Researcher: The target is a PE domain-containing protein from Microbacterium, possibly just one domain of it: MSLVLPQDIAPIPGDAAGIRSRADRFTRTADAILDAVEALRTSIAQTRNHTSEALDVLAENADSVSEQLSTLESRYRVAGSALGEFGDTLENAQAEARSLVDQSAQATPNLAY

The starting design is a 70-residue minibinder: MSEEEELLEFLEKAKEMIEERLEEFPEVFDIDPDKPWEEYSKAVDEFFEEAEEFIEFLEYLKELLKKLKS

The predicted pose of the binder on its target:
């Protein structure tokens, strides 16, 4: 049976907390975009209750921007989720690597002969 | 300039700004397990340097919409 030395199970590099912090930035930006979408949709609904030709043009443009913002919100939210999952995966891998190093260090005295 | 005209001009600029953000978005998320963490961190930070202007745009849009309600 081969002895597993601590240097054979290297720690996995990376800053999982830093990755998750950046994932949160994407999610917070998605939340801000969603707030703007909701504000646009509310304003469009109020505009259509008091019609004029000028307000119809404004409502059409606001609706178009709302649709584009919804697409962008989804992109930010998906990115935040993906990066967050990467951070969680990295953290779990780092924890497993640390556990194997600790077990190897403790097991070394018992592998006489 | 009326509040409606101001908002309309802003919405036209908003379309361009949003299209630019959408076009740039996919390159940030090419996750390669062999790529060092520092490269991902740098790419995200560079992406968000531009995002502060976008956040200000969203806040200004919300203020313009409040004017329309009155």
């Amino acid at each position: 049976m081969s002895l597993v030395l601590p240097q054979d199970i290297a720690p996995i590099p990376g800053d999982a907390a830093g990755i998750r912090s950046r994932a949160d930035r994407f999610t917070r930006t998605a939340d801000a975009i969603l707030d703007a979408v909701e504000a646009l949709r509310t304003s469009i609904a109020q505009t259509r209750n008091h019609t004029s030709e000028a307000l119809d043009v404004l409502a059409e443009n606001a609706d178009s921007v709302s649709e584009q913002l919804s697409t962008l919100e989804s992109r930010y939210r998906v990115a935040g989720s993906a990066l967050g999952e990467f951070g969680d995966t990295l953290e779990n891998a780092q924890a497993e690597a640390r556990s194997l190093v600790d077990q190897s260090a403790q097991a070394t005295p018992n592998l006489a002969y | 300039m009326s509040e409606e005209e101001e908002l309309l001009e802003f919405l036209e600029k908003a379309k361009e700004m949003i299209e630019e953000r959408l076009e740039e978005f996919p390159e940030v998320f090419d996750i390669d397990p062999d790529k060092p963490w520092e490269e991902y961190s740098k790419a995200v930070d560079e992406f968000f340097e531009e995002a502060e202007e976008f956040i200000e745009f969203l806040e200004y849009l919300k203020e313009l919409l409040k004017k329309l309600k009155s």

Where do they meet?

Modeller: Every structure and effect on binding here is computed, not measured. The binder lays two helices and their connecting loop along a helical face of the target. That face offers hydrophobic residues, including Phe26, Ile33, Leu40, Val65, Leu69, Leu72 and Tyr76, along with the positively charged Arg22, Arg25 and Arg75. Each mutant is compared with the parent, meaning the best design so far.

Researcher: After p.Leu65Gly, does the binder bind the target more or less avidly?

Modeller: Apparently neither; predicted binding is about the same, so the parent stays. Late in the binder's second helix, Leu65 rests on target Ala39 and Leu40. Glycine gives that up but makes a backbone hydrogen bond to target Ser43. Binder Trp37 and Tyr40 also reach target Phe86, which may help offset the loss.

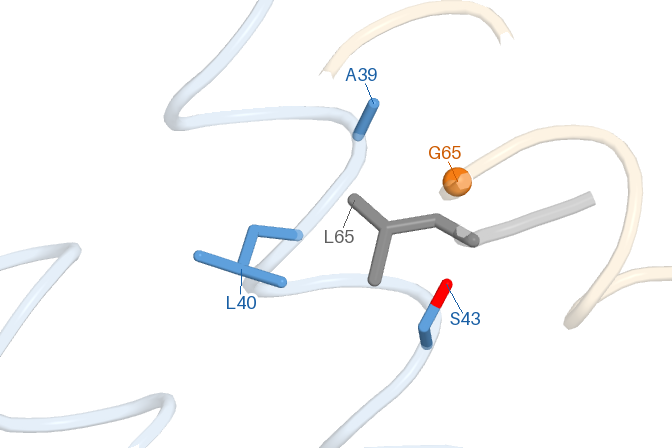
The p.Leu65Gly site, with the old side chain in gray, the new residue in orange and target Ala39, Leu40 and Ser43 in blue. These views use one predicted model apiece and draw its polar contacts as dashes; only those that persist from model to model count as bonds in the text.

Researcher: If p.Asp45Ala went into the binder, would the complex be more or less stable?

Modeller: Less stable, by prediction. Binder Asp45, in the second helix, forms a salt bridge with target Arg22, which alanine cannot do. The mutant has no reliable modelled placement on the target, so blaming the missing charge is only an inference.

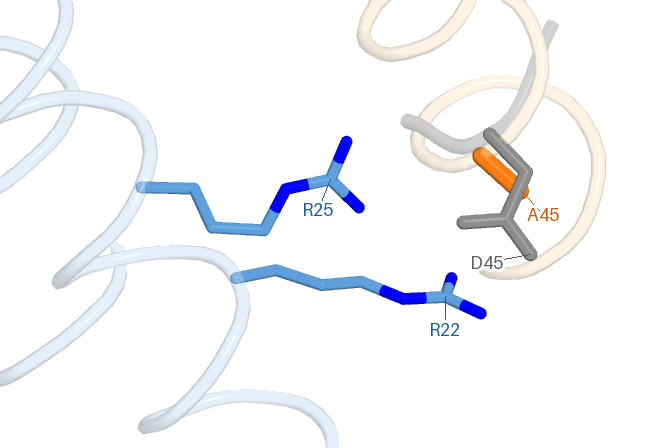
Close-up of p.Asp45Ala with target Arg22 and Arg25.

Researcher: What's p.Asp45Ser likely to do to binding?

Modeller: Likely diminish it. Again the binder's position is too uncertain to read contacts from. Serine can hydrogen-bond, but it is short and uncharged, so polarity alone seems a poor substitute for the pairing with target Arg22.

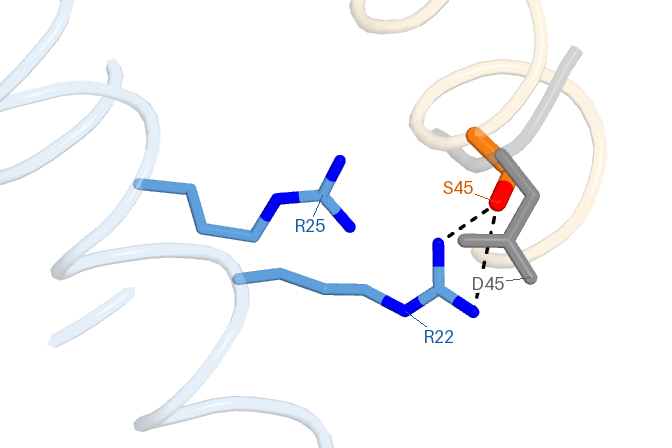
Close-up of p.Asp45Ser with target Arg22 and Arg25.

Researcher: Does p.Phe25Asp improve complementarity at the interface?

Modeller: No, predicted binding is essentially unchanged, and the parent stays. Phe25, in the binder's loop, lies against target Phe26, Leu72, Arg75, Tyr76 and Ala79, whereas aspartate finds no lasting partner. The contacts don't explain why losing so much packing costs so little.

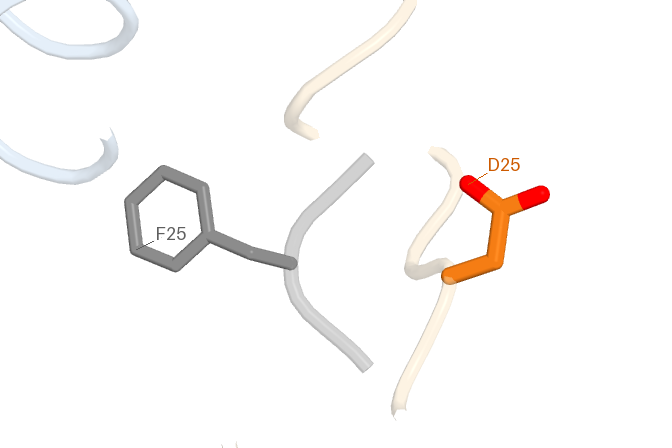
The p.Phe25Asp site, with the old binder overlaid on the new pose and no target residue near enough to draw.

Researcher: Tell me whether p.Leu65Trp affects how the binder binds.

Modeller: It seems to: predicted binding weakens. Tryptophan keeps target Leu40, leaves Ala39 and reaches Ser43, Leu58 and Ala62. Meanwhile, binder Glu4 and Leu68 both lose their hold on target Leu58. Since glycine is tolerated here, the large ring probably displaces its neighbours for little return.

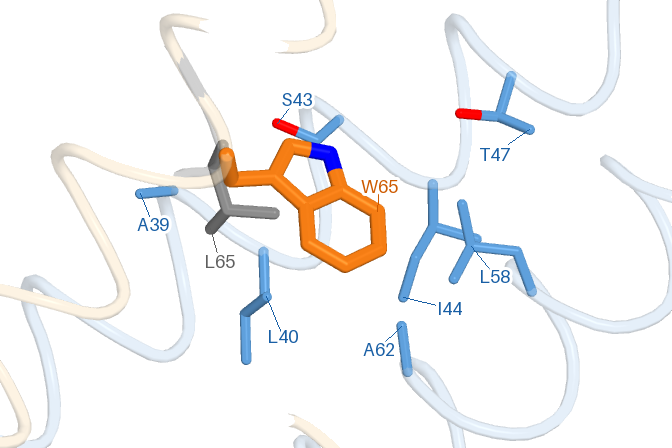
Close-up of p.Leu65Trp among target residues including Leu40, Ser43, Leu58 and Ala62.

Researcher: After p.Val44Glu, is binding more or less avid?

Modeller: Less avid, the prediction suggests. Val44, in the binder's second helix, sits against target Arg22 and Phe26. Glutamate keeps both contacts and forms a salt bridge with that arginine, but binder Asp45 loses its own. One bridge thus replaces another, while a charge ends up beside an aromatic ring that probably prefers valine.

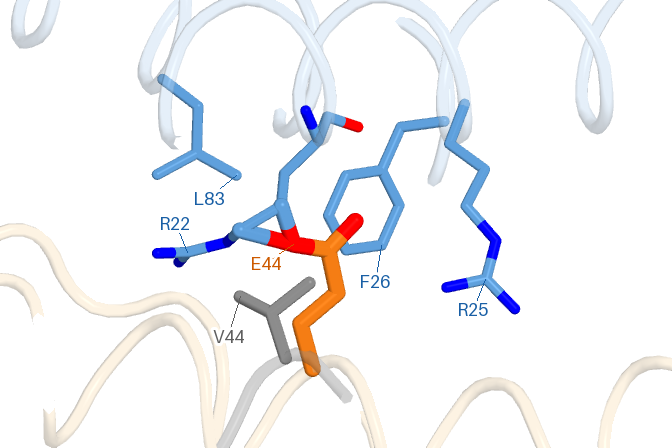
Close-up of p.Val44Glu with target Arg22, Arg25, Phe26 and Leu83.

Researcher: With p.Phe48Leu, would the complex be more or less stable?

Modeller: More stable, as modelled, and this mutant becomes the parent. Phe48, midway along the binder's second helix, touches target Arg25, Phe26 and Tyr76. Leucine keeps the first two and trades Tyr76 for Arg22. Further along, binder Ala51 now meets target Tyr76, Ile55 meets target Ala32, and Glu52 forms a salt bridge with target Arg25. A smaller hydrophobic side chain may let the helix settle more snugly.

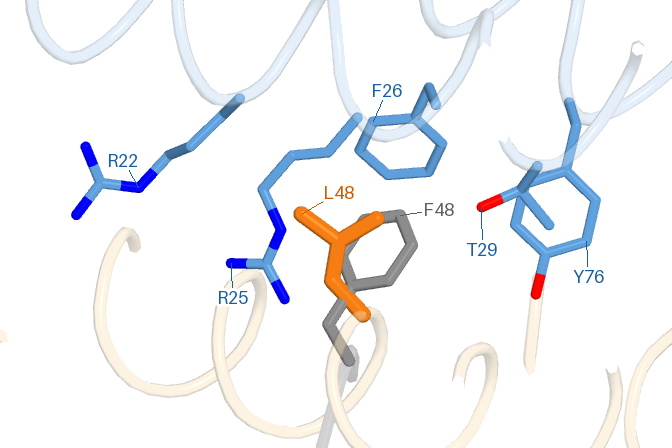
Close-up of p.Phe48Leu with target Arg22, Arg25, Phe26, Thr29 and Tyr76.

Researcher: What's p.Leu58Ala likely to do to binding?

Modeller: Likely diminish it. From the second helix, binder Leu58 fills the space among target Ile33, Ala36 and Leu69. Alanine only grazes the last two, and binder Phe54 also loses target Ile33. The shorter side chain presumably leaves a hollow that new loop contacts with target Leu83 and Phe86 cannot make up for.

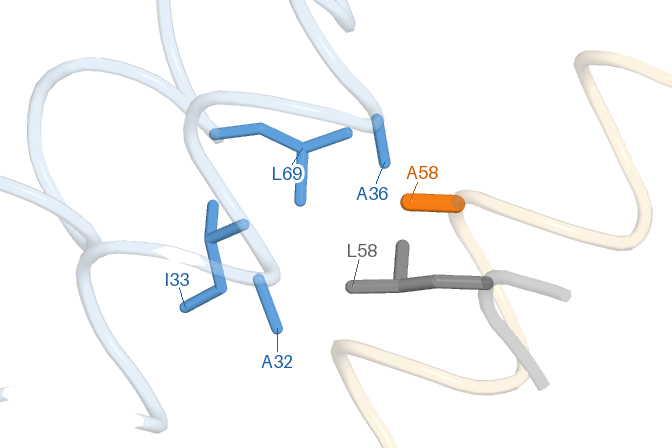
Close-up of p.Leu58Ala with target Ala32, Ile33, Ala36 and Leu69.

Researcher: Does p.Glu52Asp improve complementarity?

Modeller: No, modelled binding hardly moves, so Glu52 stays. Either acid at this position in the binder's second helix forms the salt bridge with target Arg25. The long, flexible arginine can probably accommodate a partner that is one carbon shorter.

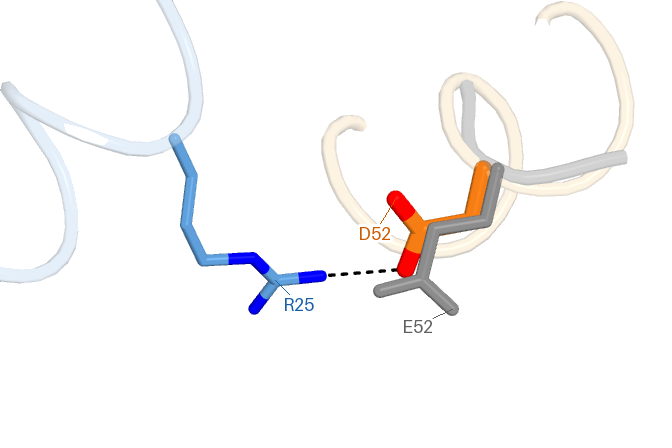
Close-up of p.Glu52Asp with target Arg25.

Researcher: Tell me whether p.Lys69Glu affects binding.

Modeller: It doesn't appear to in the predictions, and the replacement is not kept. At the binder's C-terminal end, lysine and glutamate both lean on target Gln46. That partner is uncharged, which may be why reversing the charge matters so little.

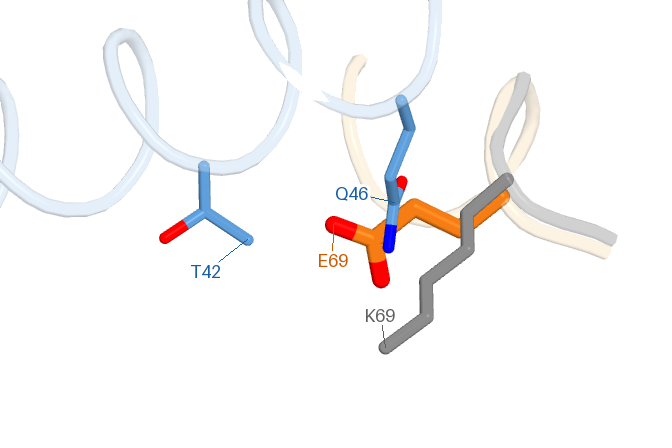
Close-up of p.Lys69Glu with target Thr42 and Gln46.

Researcher: After p.Ile18His, does the binder bind more or less avidly?

Modeller: Far less avidly, by prediction. Ile18, in the binder's first helix, nestles against target Gln68, Leu69 and Leu72. Histidine retains only Leu72, though it adds a hydrogen bond to target Tyr76. Binder Lys15 also loses its hydrogen bond to target Asn61 and its contact with Val65. A flat, polar ring seems to suit this leucine-rich patch badly, unsettling the helix's fit.

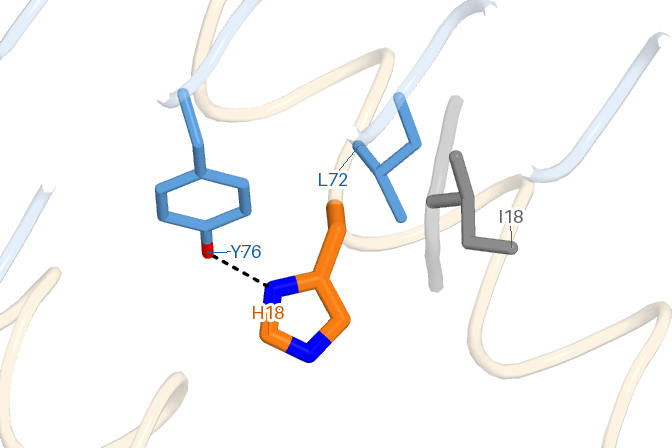
The p.Ile18His site with target Leu72 and Tyr76, the old binder overlaid on the new pose.

Researcher: If p.Leu22Tyr went in, would the complex be more or less stable?

Modeller: About equally stable, as computed, so the parent stays. Leu22, toward the end of the binder's first helix, contacts target Leu72 and Arg75. Tyrosine keeps both, adds Thr71 and hydrogen-bonds to the target backbone at Gln68 and Leu72. There seems to be room for the ring, but the new bonds may merely replace ones made with water.

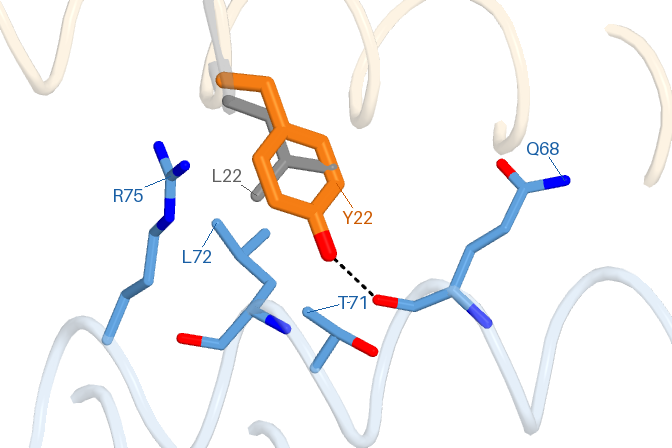
Close-up of p.Leu22Tyr with target Gln68, Thr71, Leu72 and Arg75.

Researcher: What's p.Asp45Ala likely to do to binding now that the parent carries Leu48?

Modeller: Likely diminish it here too. This time the contacts can be read: the salt bridge is gone, and alanine only brushes target Arg22. Binder Ser41 gains a hydrogen bond to that arginine, apparently not enough to stand in for the acid.

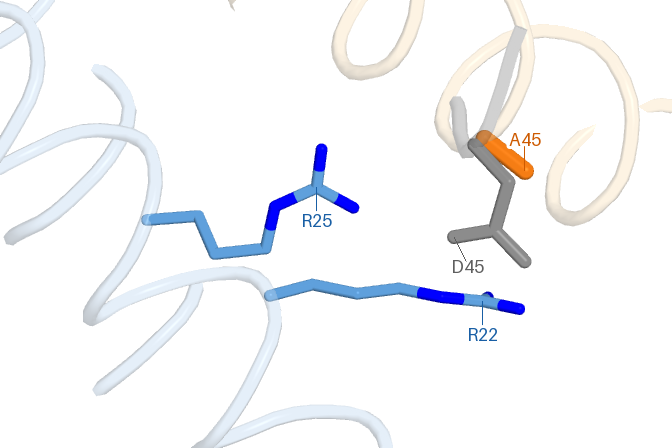
Close-up of p.Asp45Ala in the Leu48 parent, with target Arg22 and Arg25.

Researcher: Does p.Lys62Arg improve complementarity?

Modeller: No, predicted binding worsens. Both side chains extend from the binder's second helix over target Ala36 and Ala39, and arginine gains no salt bridge. Neighbouring binder Leu61 loses target Leu40, so the bulkier tip may disturb local packing, though the contacts offer only a thin explanation.

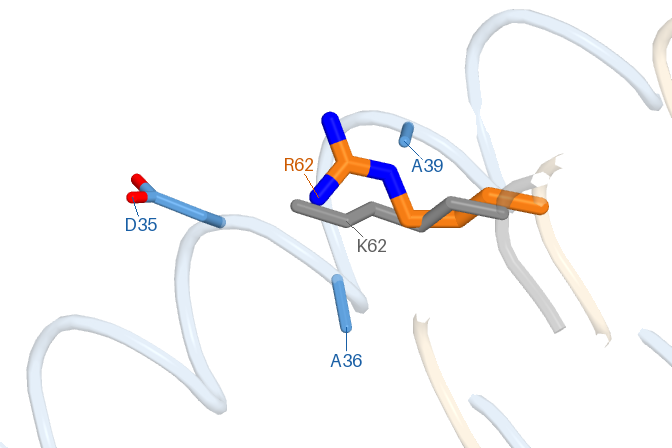
Close-up of p.Lys62Arg with target Asp35, Ala36 and Ala39.

Researcher: Tell me whether p.Phe47Leu affects binding.

Modeller: It seems to: predicted binding improves, and this becomes the parent, carrying Leu47 and Leu48. In the binder's second helix, Phe47 touches target Phe26 and Tyr76, while leucine touches only Phe26. Binder Leu22 and Phe25 gain backbone hydrogen bonds to target Arg75, and binder Glu19 gains a hydrogen bond to target Gln68. Some packing is lost, including binder Ile18 against target Leu72, but removing the ring may let the loop sit more favorably.

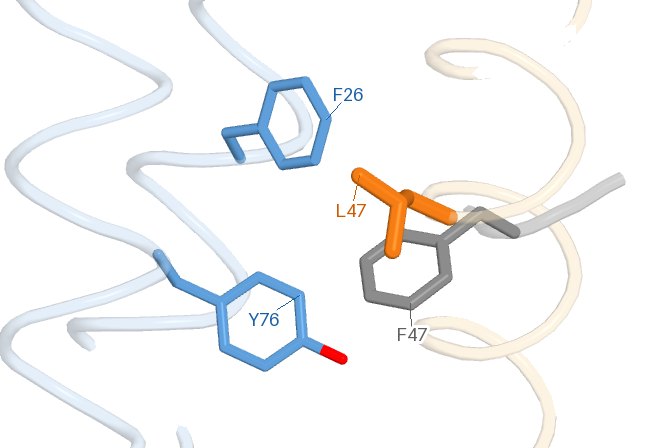
Close-up of p.Phe47Leu with target Phe26 and Tyr76.

Researcher: After p.Phe25Leu, is binding more or less avid?

Modeller: More avid, going by the prediction, so Leu25 joins the parent. Leucine gives up target Ala79 but preserves the backbone hydrogen bond to Arg75 and the packing against Arg75 and Tyr76. Binder Phe29 gains target Val78 and Ala82, and binder Ile18 recovers target Leu72. Together with the earlier tolerance of aspartate, this suggests that the ring is dispensable, while leucine offers packing without crowding the loop.

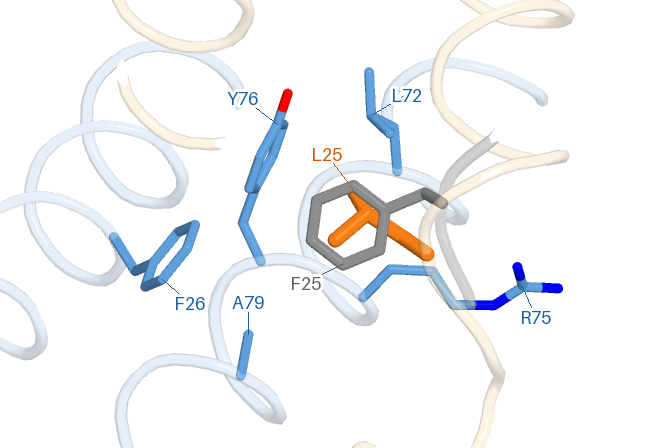
Close-up of p.Phe25Leu with target Phe26, Leu72, Arg75, Tyr76 and Ala79.

Researcher: With p.Leu25Arg, would the complex be more or less stable?

Modeller: Less stable, as modelled. The binder's new arginine makes no consistent target contact, losing leucine's packing and backbone hydrogen bond. Binder Glu27 also loses its salt bridge with target Arg75. Repulsion from that arginine is plausible, and would fit the milder result with aspartate, although that comparison involves a different parent.

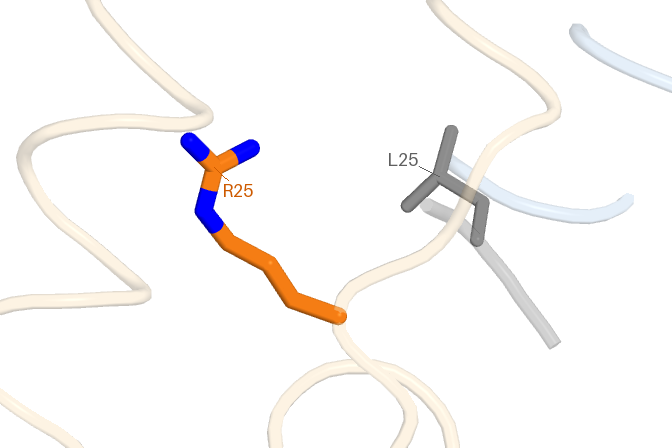
The p.Leu25Arg site, with the old binder overlaid on the new pose and no target residue close enough to show.

Researcher: Which design comes out best overall?

Modeller: The one carrying p.Phe25Leu/p.Phe47Leu/p.Phe48Leu. It is predicted to bind far better than the starting design, with a confidently modelled interface. Its sequence is: MSEEEELLEFLEKAKEMIEERLEELPEVFDIDPDKPWEEYSKAVDELLEEAEEFIEFLEYLKELLKKLKS

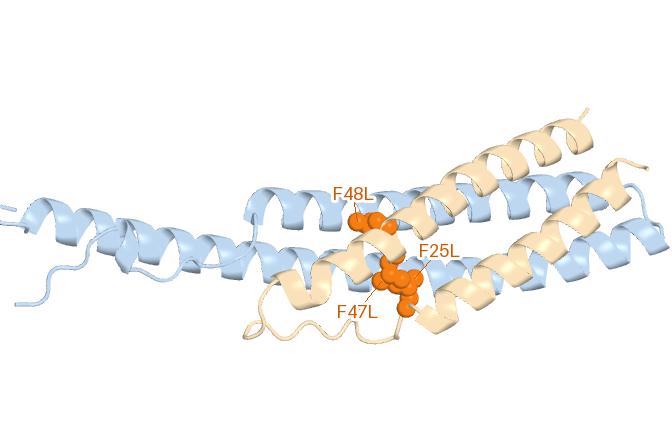
The whole final complex, with the target in pale blue, the binder in pale orange and the side chains changed from the start as orange spheres.

Researcher: So what does this target want from a binder?

Modeller: The predictions favor hydrophobic side chains of moderate size along the central face. Binder Ile18 covers target Leu69 and Leu72, binder Leu58 fits against target Ile33 and Ala36, and binder Val44 sits by target Phe26. Around target Phe26, Arg75 and Tyr76, leucine is preferred to phenylalanine at binder positions 25, 47 and 48, apparently because the surrounding residues then fit better.

They also favor acids facing the target's arginines. The evidence is strongest for binder Asp45 with target Arg22. Either acid serves at binder position 52 opposite target Arg25, and binder Glu27 pairs with target Arg75, though no mutant tests that residue directly. Binder positions 22 and 69 tolerate the alternatives tried, and position 65 tolerates glycine.

In the binder, the predictions argue against removing the charge at 45, shrinking Leu58, putting histidine at 18 or glutamate at 44, and using tryptophan at 65 or arginine at 25 or 62. An added contact seems to help only when the neighbouring packing and salt bridges can accommodate it.